# Fitting a nanobody to the loops and helices of a DUF3168 protein

How does a binder hold a surface where charged side chains, hydrophobic patches and exposed backbone lie side by side? Covering nonpolar groups is generally favorable, but each polar group buried along with them gives up water and needs a new partner. That is the problem at this site on a DUF3168 domain-containing protein from Alphaproteobacteria. All structures and binding outcomes here are computed predictions, plausible but not measured.

Target sequence: MTSLVVYDAVRSRIETQWTATPIAWPNEPLTLPVEGTAGFDGCFVALEFDGRLFGQASIGAPDDQRWDEAGTVWAHVMAPAGSGERVQRGHAVAFVDLFRGQEIGAIEFQDCEIGPGGPDEDGSWWRISVRIEFTRQA

Starting nanobody: ELQLVESGGGLVQAGGSLTVSCAASGFIFHPFKMGWSRQAPGKERELVAYISLVGDTEYEDTVKGRFTISRDNAKNTLYLQMNSLKPEDTAMYYCARVDFRRGLRYYWGQGTQVTVSG

Backbone model:
């Protein structure tokens, strides 16, 4: 379970910094512009959060009353099937740049990976997933 | 806040050339799709050209081969080089982008006038 601290921080950074596509937040509705709308390239990014809390001394610190958290933010860059990957990969790189090497409060964003791409479940979308690792010490 | 400021318009003779530019400010760098549109007196605003975040370009048929859209991401500036200008290119030229932070919202500058005589 990703903590509210991490969820809120990540959401705030995206909502203040990311202007390039619509965002699909977990368990929230998504409304996309009609295909062909001026300024819309057909892409959106869907967020997914995965993480866990660790107890004290996960790094060997003596009698420290802090909690460690580690996890992944997934940013699934979605484009209509058949669109090619060039623009889509541009968005993936830009999303990586939003977090790579950044610190937000006590959250440290670490390795980012851009996946190989593939169709979604019904084949309507091509998905390129960005994997963004983070740690937090409270 | 996002601001878009067009400049470089003016009076030019038919067959001439002109470059208009658009300075974007008030946001942290994000690669994004940008475009130019134009509106002639008494007419609907029409698309002229778009450039994607990775530099791919699209043009309205009436300007293909004469107009070139480009961008300088380091300066946050969009350009439209217009060659072989015709009187029917006379219009107010606007740069535009979409900002998805508040849903689908279009941002336009105030425009720059291009007038082609002769």

Numbering runs sequentially along each chain and follows no antibody scheme. The nanobody uses all three of its binding loops: CDR1 meets target Gln17, Trp18 and Ala94, CDR2 reaches from target Gly39 to the helix bearing Arg86, and CDR3 follows the loop around target Thr19. Each candidate is made from, and compared with, the best design so far, called the reference.

## CDR1 beside the target's Thr19 loop

The binder is altered by p.Phe32Ser, and its predicted grip on the target tightens greatly. The phenylalanine only grazes target Thr19 and Ala20, and serine merely brushes Thr19. The pose shifts, however: binder Ile28 and Lys33 gain hydrogen bonds to target Gln17 and the Ala20 backbone, and binder Pro31 meets target Trp18, while binder His30 and Leu53 give up contacts. Removing the bulky ring may let its neighbors settle better. This candidate becomes the reference.

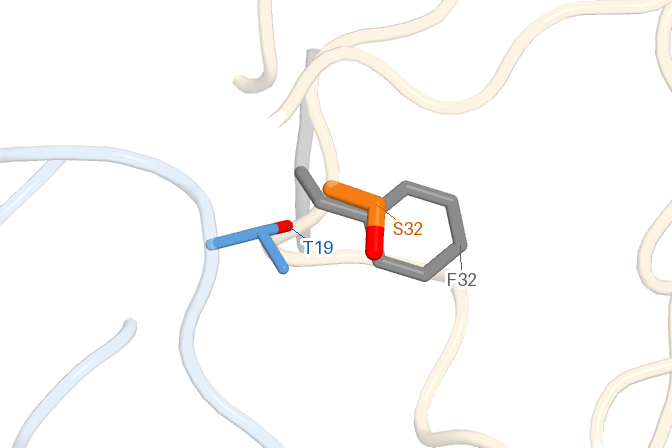
The p.Phe32Ser edit near target Thr19, with the old binder laid onto the new pose, the old side chain gray, the new one orange and the target blue. Here and below, any dashes link polar atoms that lie close in one sampled model; only those that persist from model to model count as bonds in the text.

## Charged side chains in CDR2 and CDR3

With p.Asp56Tyr in CDR2, the reference is expected to remain the far better binder. The aspartate forms a salt bridge with target Arg86, whereas the tyrosine candidate cannot be placed reliably on the target. Trading a small negative group for a large neutral ring presumably sacrifices that pairing.

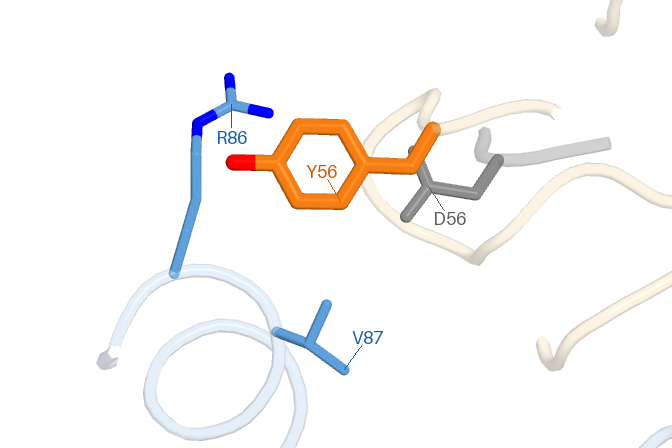
The p.Asp56Tyr edit beside target Arg86 and Val87.

For p.Arg101Asp in CDR3, predicted affinity is far lower than the reference's. Arginine hydrogen-bonds to the backbone of target Glu15 and Trp18 and lies against Trp18 and Thr19. Aspartate finds no lasting contact, the pose moves, and binder Ile28 and Pro31 lose their hold on target Gln17 and Trp18. A negative charge may be unwelcome near target Glu15 and the backbone oxygens.

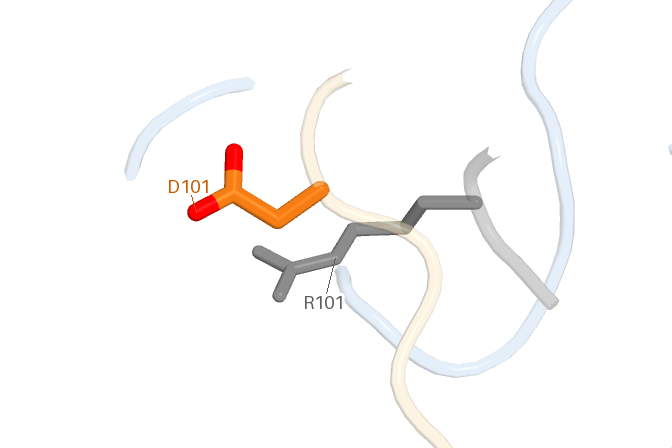
The p.Arg101Asp edit, with the old binder laid onto the new pose and no target residue near enough to draw.

## The target's Gly39 loop and His91 helix

The p.Val98Ser edit in CDR3 hurts modelled binding. Valine only skims target Thr19, while serine touches target Gly39 and hydrogen-bonds to its backbone. Yet the pose shifts, and although binder His30 gains contacts, those that arrived with Ser32 disappear. The nonpolar valine may help position the loop, a role that a new hydrogen bond need not replace.

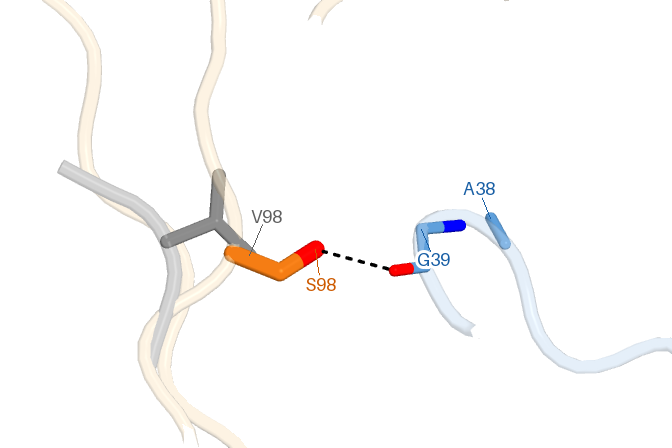
The p.Val98Ser edit beside target Ala38 and Gly39.

The p.Leu53Arg candidate appears, in the prediction, to bind far less strongly than the reference. This CDR2 leucine rests against target His91, and with arginine no dependable binding pose emerges. A long, positive side chain is probably hard to accommodate against this helix, which already carries target Arg86.

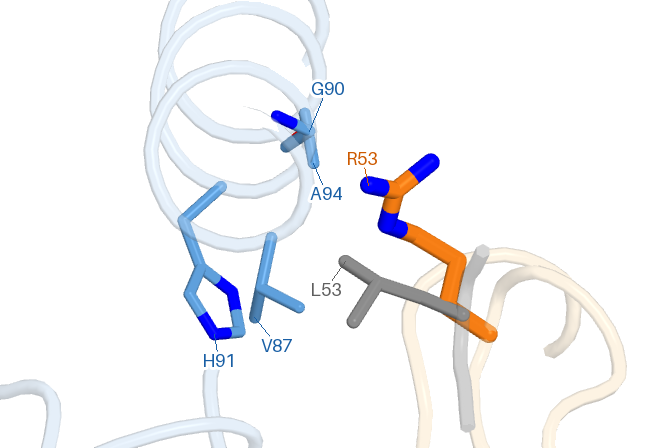
The p.Leu53Arg edit with target Val87, Gly90, His91 and Ala94.

The computed verdict on p.Tyr50Asn in CDR2 is much worse binding. Tyrosine covers target Gly39 and hydrogen-bonds to its backbone, but the shorter asparagine makes no stable contact. Binder Lys33 also loses its contacts with target Ala20 and its salt bridge to target Asp41. New packing by binder His30 and Lys33 apparently cannot compensate for the missing bulk against this loop.

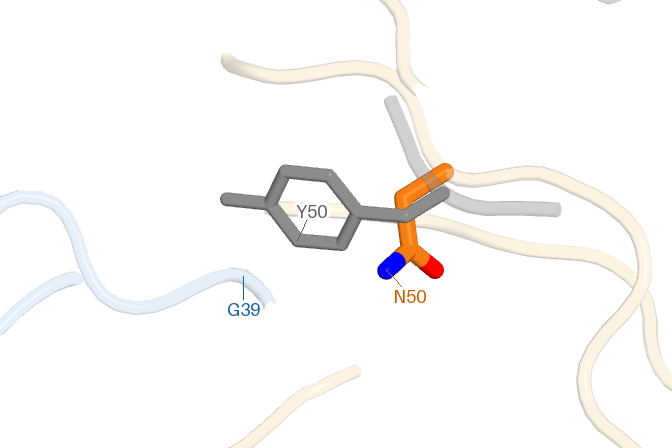
The p.Tyr50Asn edit beside target Gly39.

## CDR3 along target Trp18 and Thr19

The nanobody takes on p.Arg97Leu, and its modelled grip loosens. Arginine hydrogen-bonds to target Thr19 and the Gln17 backbone. Leucine still leans on Thr19, but its side chain has no hydrogen bond donor. Binder Ile28 picks up new contacts while binder Tyr50 loses its bond to target Gly39, so the effects spread, though the arginine's missing bonds are the simplest explanation.

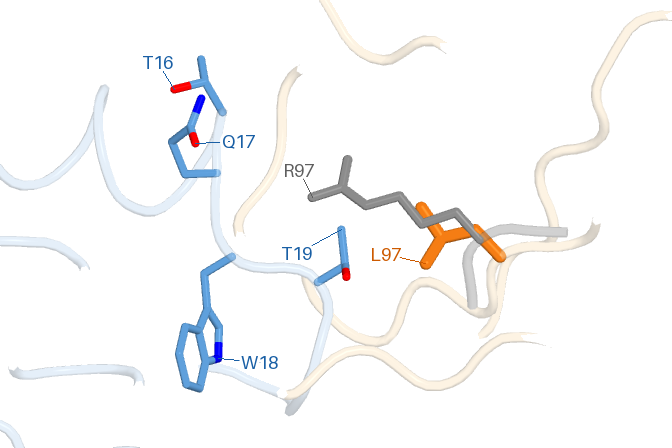
The p.Arg97Leu edit with target Thr16, Gln17, Trp18 and Thr19.

If p.Val98Ile goes in, the reference is predicted to be outperformed. Like valine, isoleucine hardly reaches target Thr19, so its own contacts do not explain the gain. Farther along CDR3, binder Gly103 acquires a backbone-to-backbone hydrogen bond with target Thr31, suggesting that the larger branched side chain supports a useful loop shape. The edit joins Ser32 in the new reference.

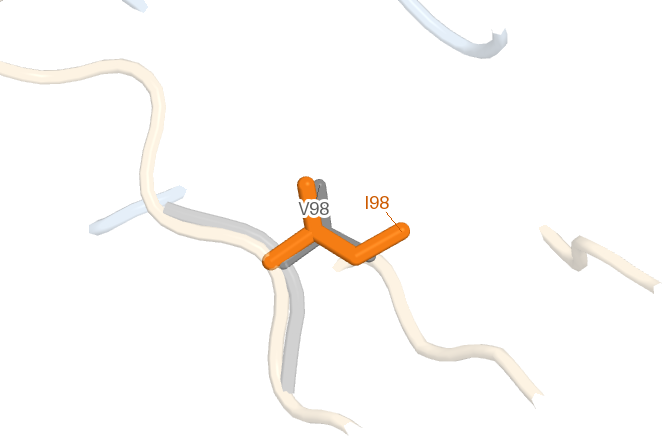
The p.Val98Ile edit, with no target residue near enough to draw.

For p.Arg101Val, computed affinity falls far below the reference's. Valine nestles against target Trp18, Thr19 and Ile23 but lacks arginine's hydrogen bonds to the target backbone. Binder Arg102 trades its salt bridge with target Glu15 for a bond to that residue's backbone, and binder Gly103 lets go of target Thr31. Valine branches close to the main chain and may disturb the loop's arrangement.

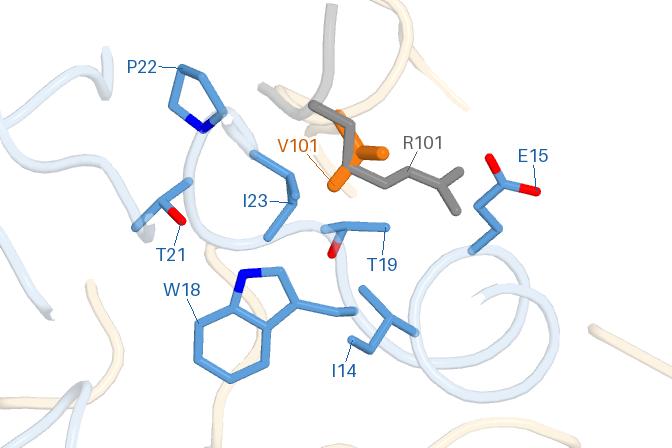
The p.Arg101Val edit among target residues including Glu15, Trp18, Thr19 and Ile23.

## CDR1 and CDR2 along the helical face

The p.Pro31Ile edit in CDR1 helps predicted binding. Proline touches only target Trp18, whereas isoleucine also reaches target Ala94 and Leu98. Together these form a hydrophobic patch, which a branched hydrocarbon plausibly covers more fully. Binder His30 also gains a hydrogen bond to target Asp97, and binder Leu53 meets target Ala20. The reference now carries Ile31, Ser32 and Ile98.

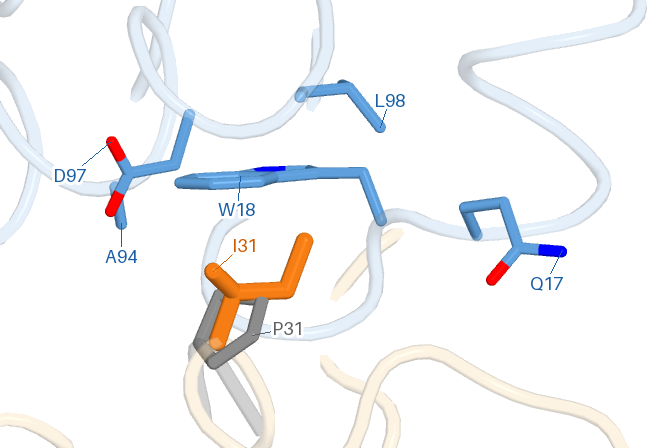
The p.Pro31Ile edit with target Gln17, Trp18, Ala94, Asp97 and Leu98.

As modelled, the p.Asp56Glu candidate seems to bind about as strongly as the reference. Both acids form the salt bridge with target Arg86, whose flexible side chain can presumably absorb the extra length. Alongside the tyrosine result, this suggests that charge matters more than exact reach. The reference keeps Asp56.

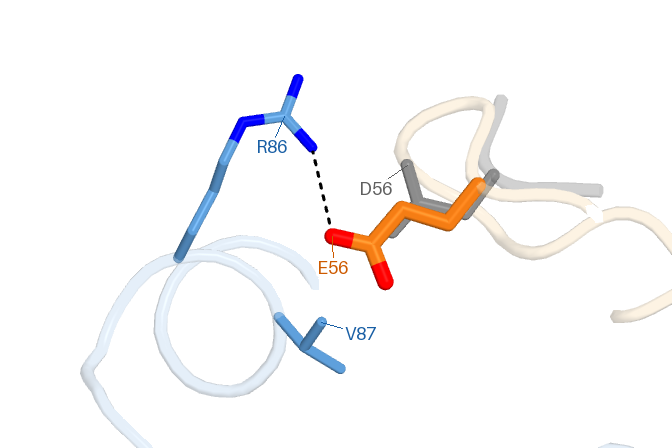
The p.Asp56Glu edit beside target Arg86 and Val87.

The verdict on p.Leu53Ile is that predicted binding holds steady. Isoleucine preserves leucine's contact with target His91 and drops the one with target Ala20. A similarly sized hydrophobic residue appears sufficient where arginine is poorly tolerated. Binder Leu53 stays.

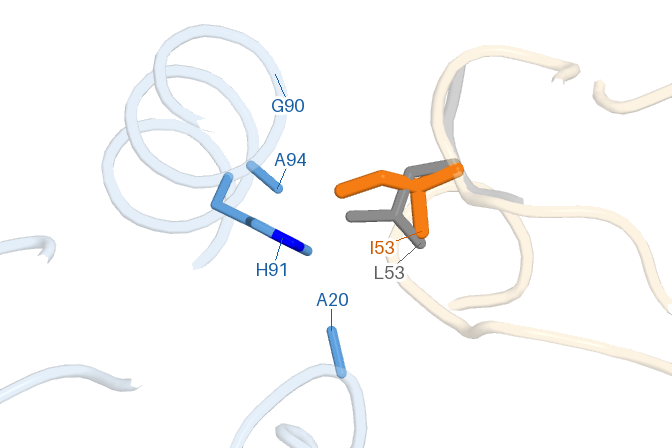
The p.Leu53Ile edit with target Ala20, Gly90, His91 and Ala94.

## Around target Trp18

The binder receives p.Arg101Ala, and its expected grip stays about as it was. Alanine still touches target Trp18, but arginine's bonds to the target backbone vanish, as does the bond from binder Arg97 to target Thr19. Binder Arg102 no longer sits near the like charge of target Arg11, which may offset the losses. Arginine thus looks dispensable here, and aspartate and valine probably bring problems of their own, although each is compared with a different reference. Binder Arg101 is retained.

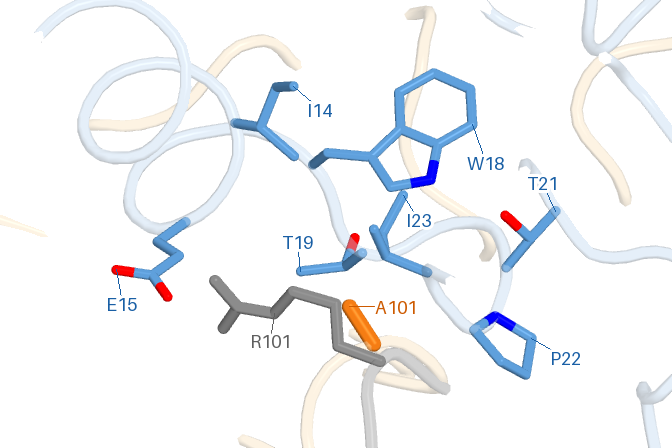
The p.Arg101Ala edit among target residues including Glu15, Trp18, Thr19 and Ile23.

With p.Ile31Tyr, the reference is predicted to be the better binder by a wide margin. Tyrosine keeps isoleucine's contacts with target Ala94 and Leu98 and adds hydrogen bonds to the backbone of target Asp97 and Leu98, but it leaves target Trp18. Binder His30 and Arg97 lose their hydrogen bonds to the target as well. The ring may be too large to fit without displacing other parts of the interface, and the reference keeps Ile31.

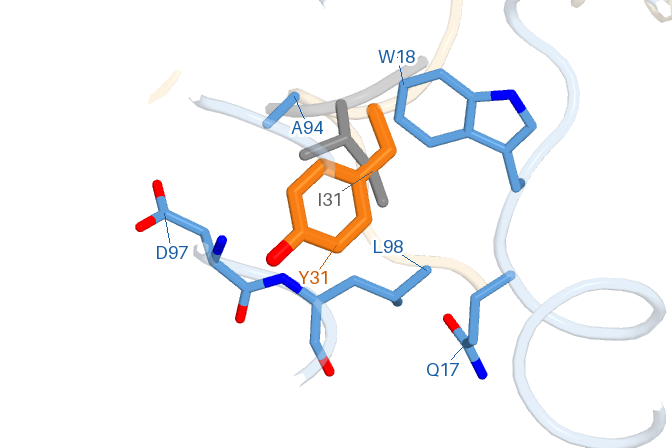
The p.Ile31Tyr edit with target Gln17, Trp18, Ala94, Asp97 and Leu98.

## CDR2 beside target Ala38 and Gly39

For p.Glu58Asp, predicted affinity is similar to the reference's. Glutamate makes only glancing contact with target Ala38 and Gly39, and the shorter aspartate has no persistent partner. There seems to be little to lose at this edge of the interface. Binder Glu58 remains.

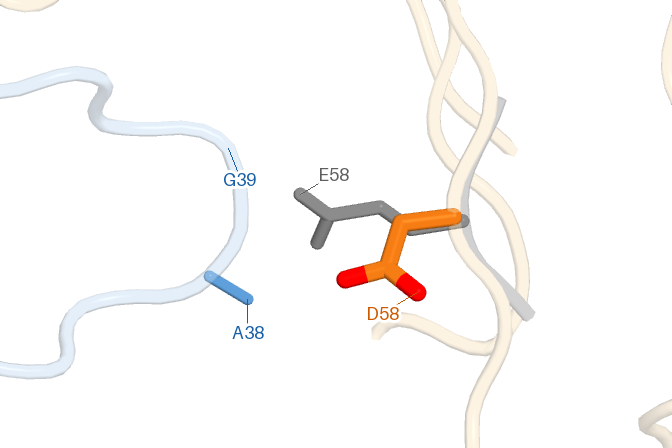
The p.Glu58Asp edit near target Ala38 and Gly39.

The p.Tyr50Leu edit is roughly neutral for computed binding. Tyrosine's packing and hydrogen bond at target Gly39 give way to leucine resting on target Ala38, while the backbone of binder Ile98 gains a bond to target Thr19. Since leucine is tolerated and asparagine is not, nonpolar bulk probably matters more than the hydroxyl. The reference keeps Tyr50.

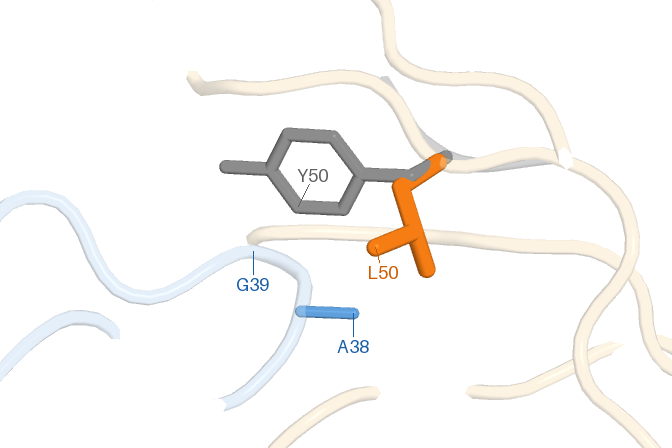
The p.Tyr50Leu edit beside target Ala38 and Gly39.

## The whole interface

The best design overall combines p.Pro31Ile, p.Phe32Ser and p.Val98Ile. It is predicted to bind far better than the starting nanobody, and its interface is modelled with confidence.

Final sequence: ELQLVESGGGLVQAGGSLTVSCAASGFIFHISKMGWSRQAPGKERELVAYISLVGDTEYEDTVKGRFTISRDNAKNTLYLQMNSLKPEDTAMYYCARIDFRRGLRYYWGQGTQVTVSG

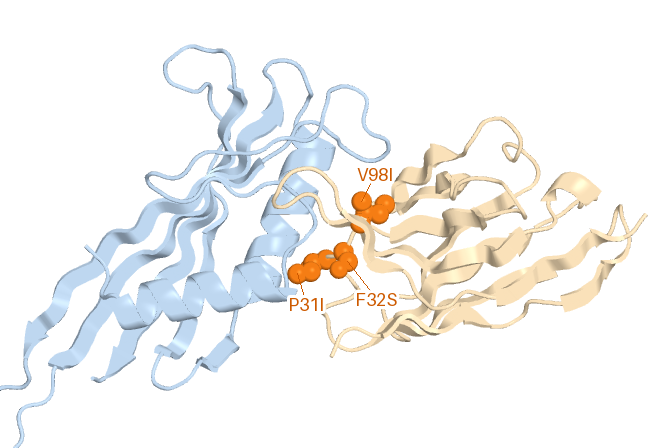
The final complex, with the target pale blue, the binder pale orange and the side chains that differ from the start as orange spheres.

The predictions favor a binder that gives the target's loop backbone and charged residues suitable partners. Binder Arg97 donates hydrogen bonds to target Gln17 and Thr19, and an acid of either length at binder position 56 pairs with target Arg86. Binder Lys33 engages target Ala20 and Asp41, while binder Phe100 bonds backbone to backbone with target Thr19 and lies against both target loops, though no candidate tests these two residues.

Around this polar network, the favored side chains are hydrophobic and suitably sized: isoleucine at binder position 31 for target Trp18, Ala94 and Leu98, leucine or isoleucine at 53 for target His91, and tyrosine or leucine at 50 for the target's Gly39 loop. Binder positions that scarcely touch the target matter too, with serine preferred to phenylalanine at 32 and isoleucine preferred to valine at 98. Position 101 accepts arginine or alanine, and 58 accepts either acid.

The predictions argue against aromatic rings at binder positions 31, 32 and 56, arginine at 53, leucine at 97, small polar residues at 50 and 98, and aspartate or valine at 101. They also caution against judging a side chain by its own new hydrogen bonds, since at this site those can come at the expense of contacts elsewhere.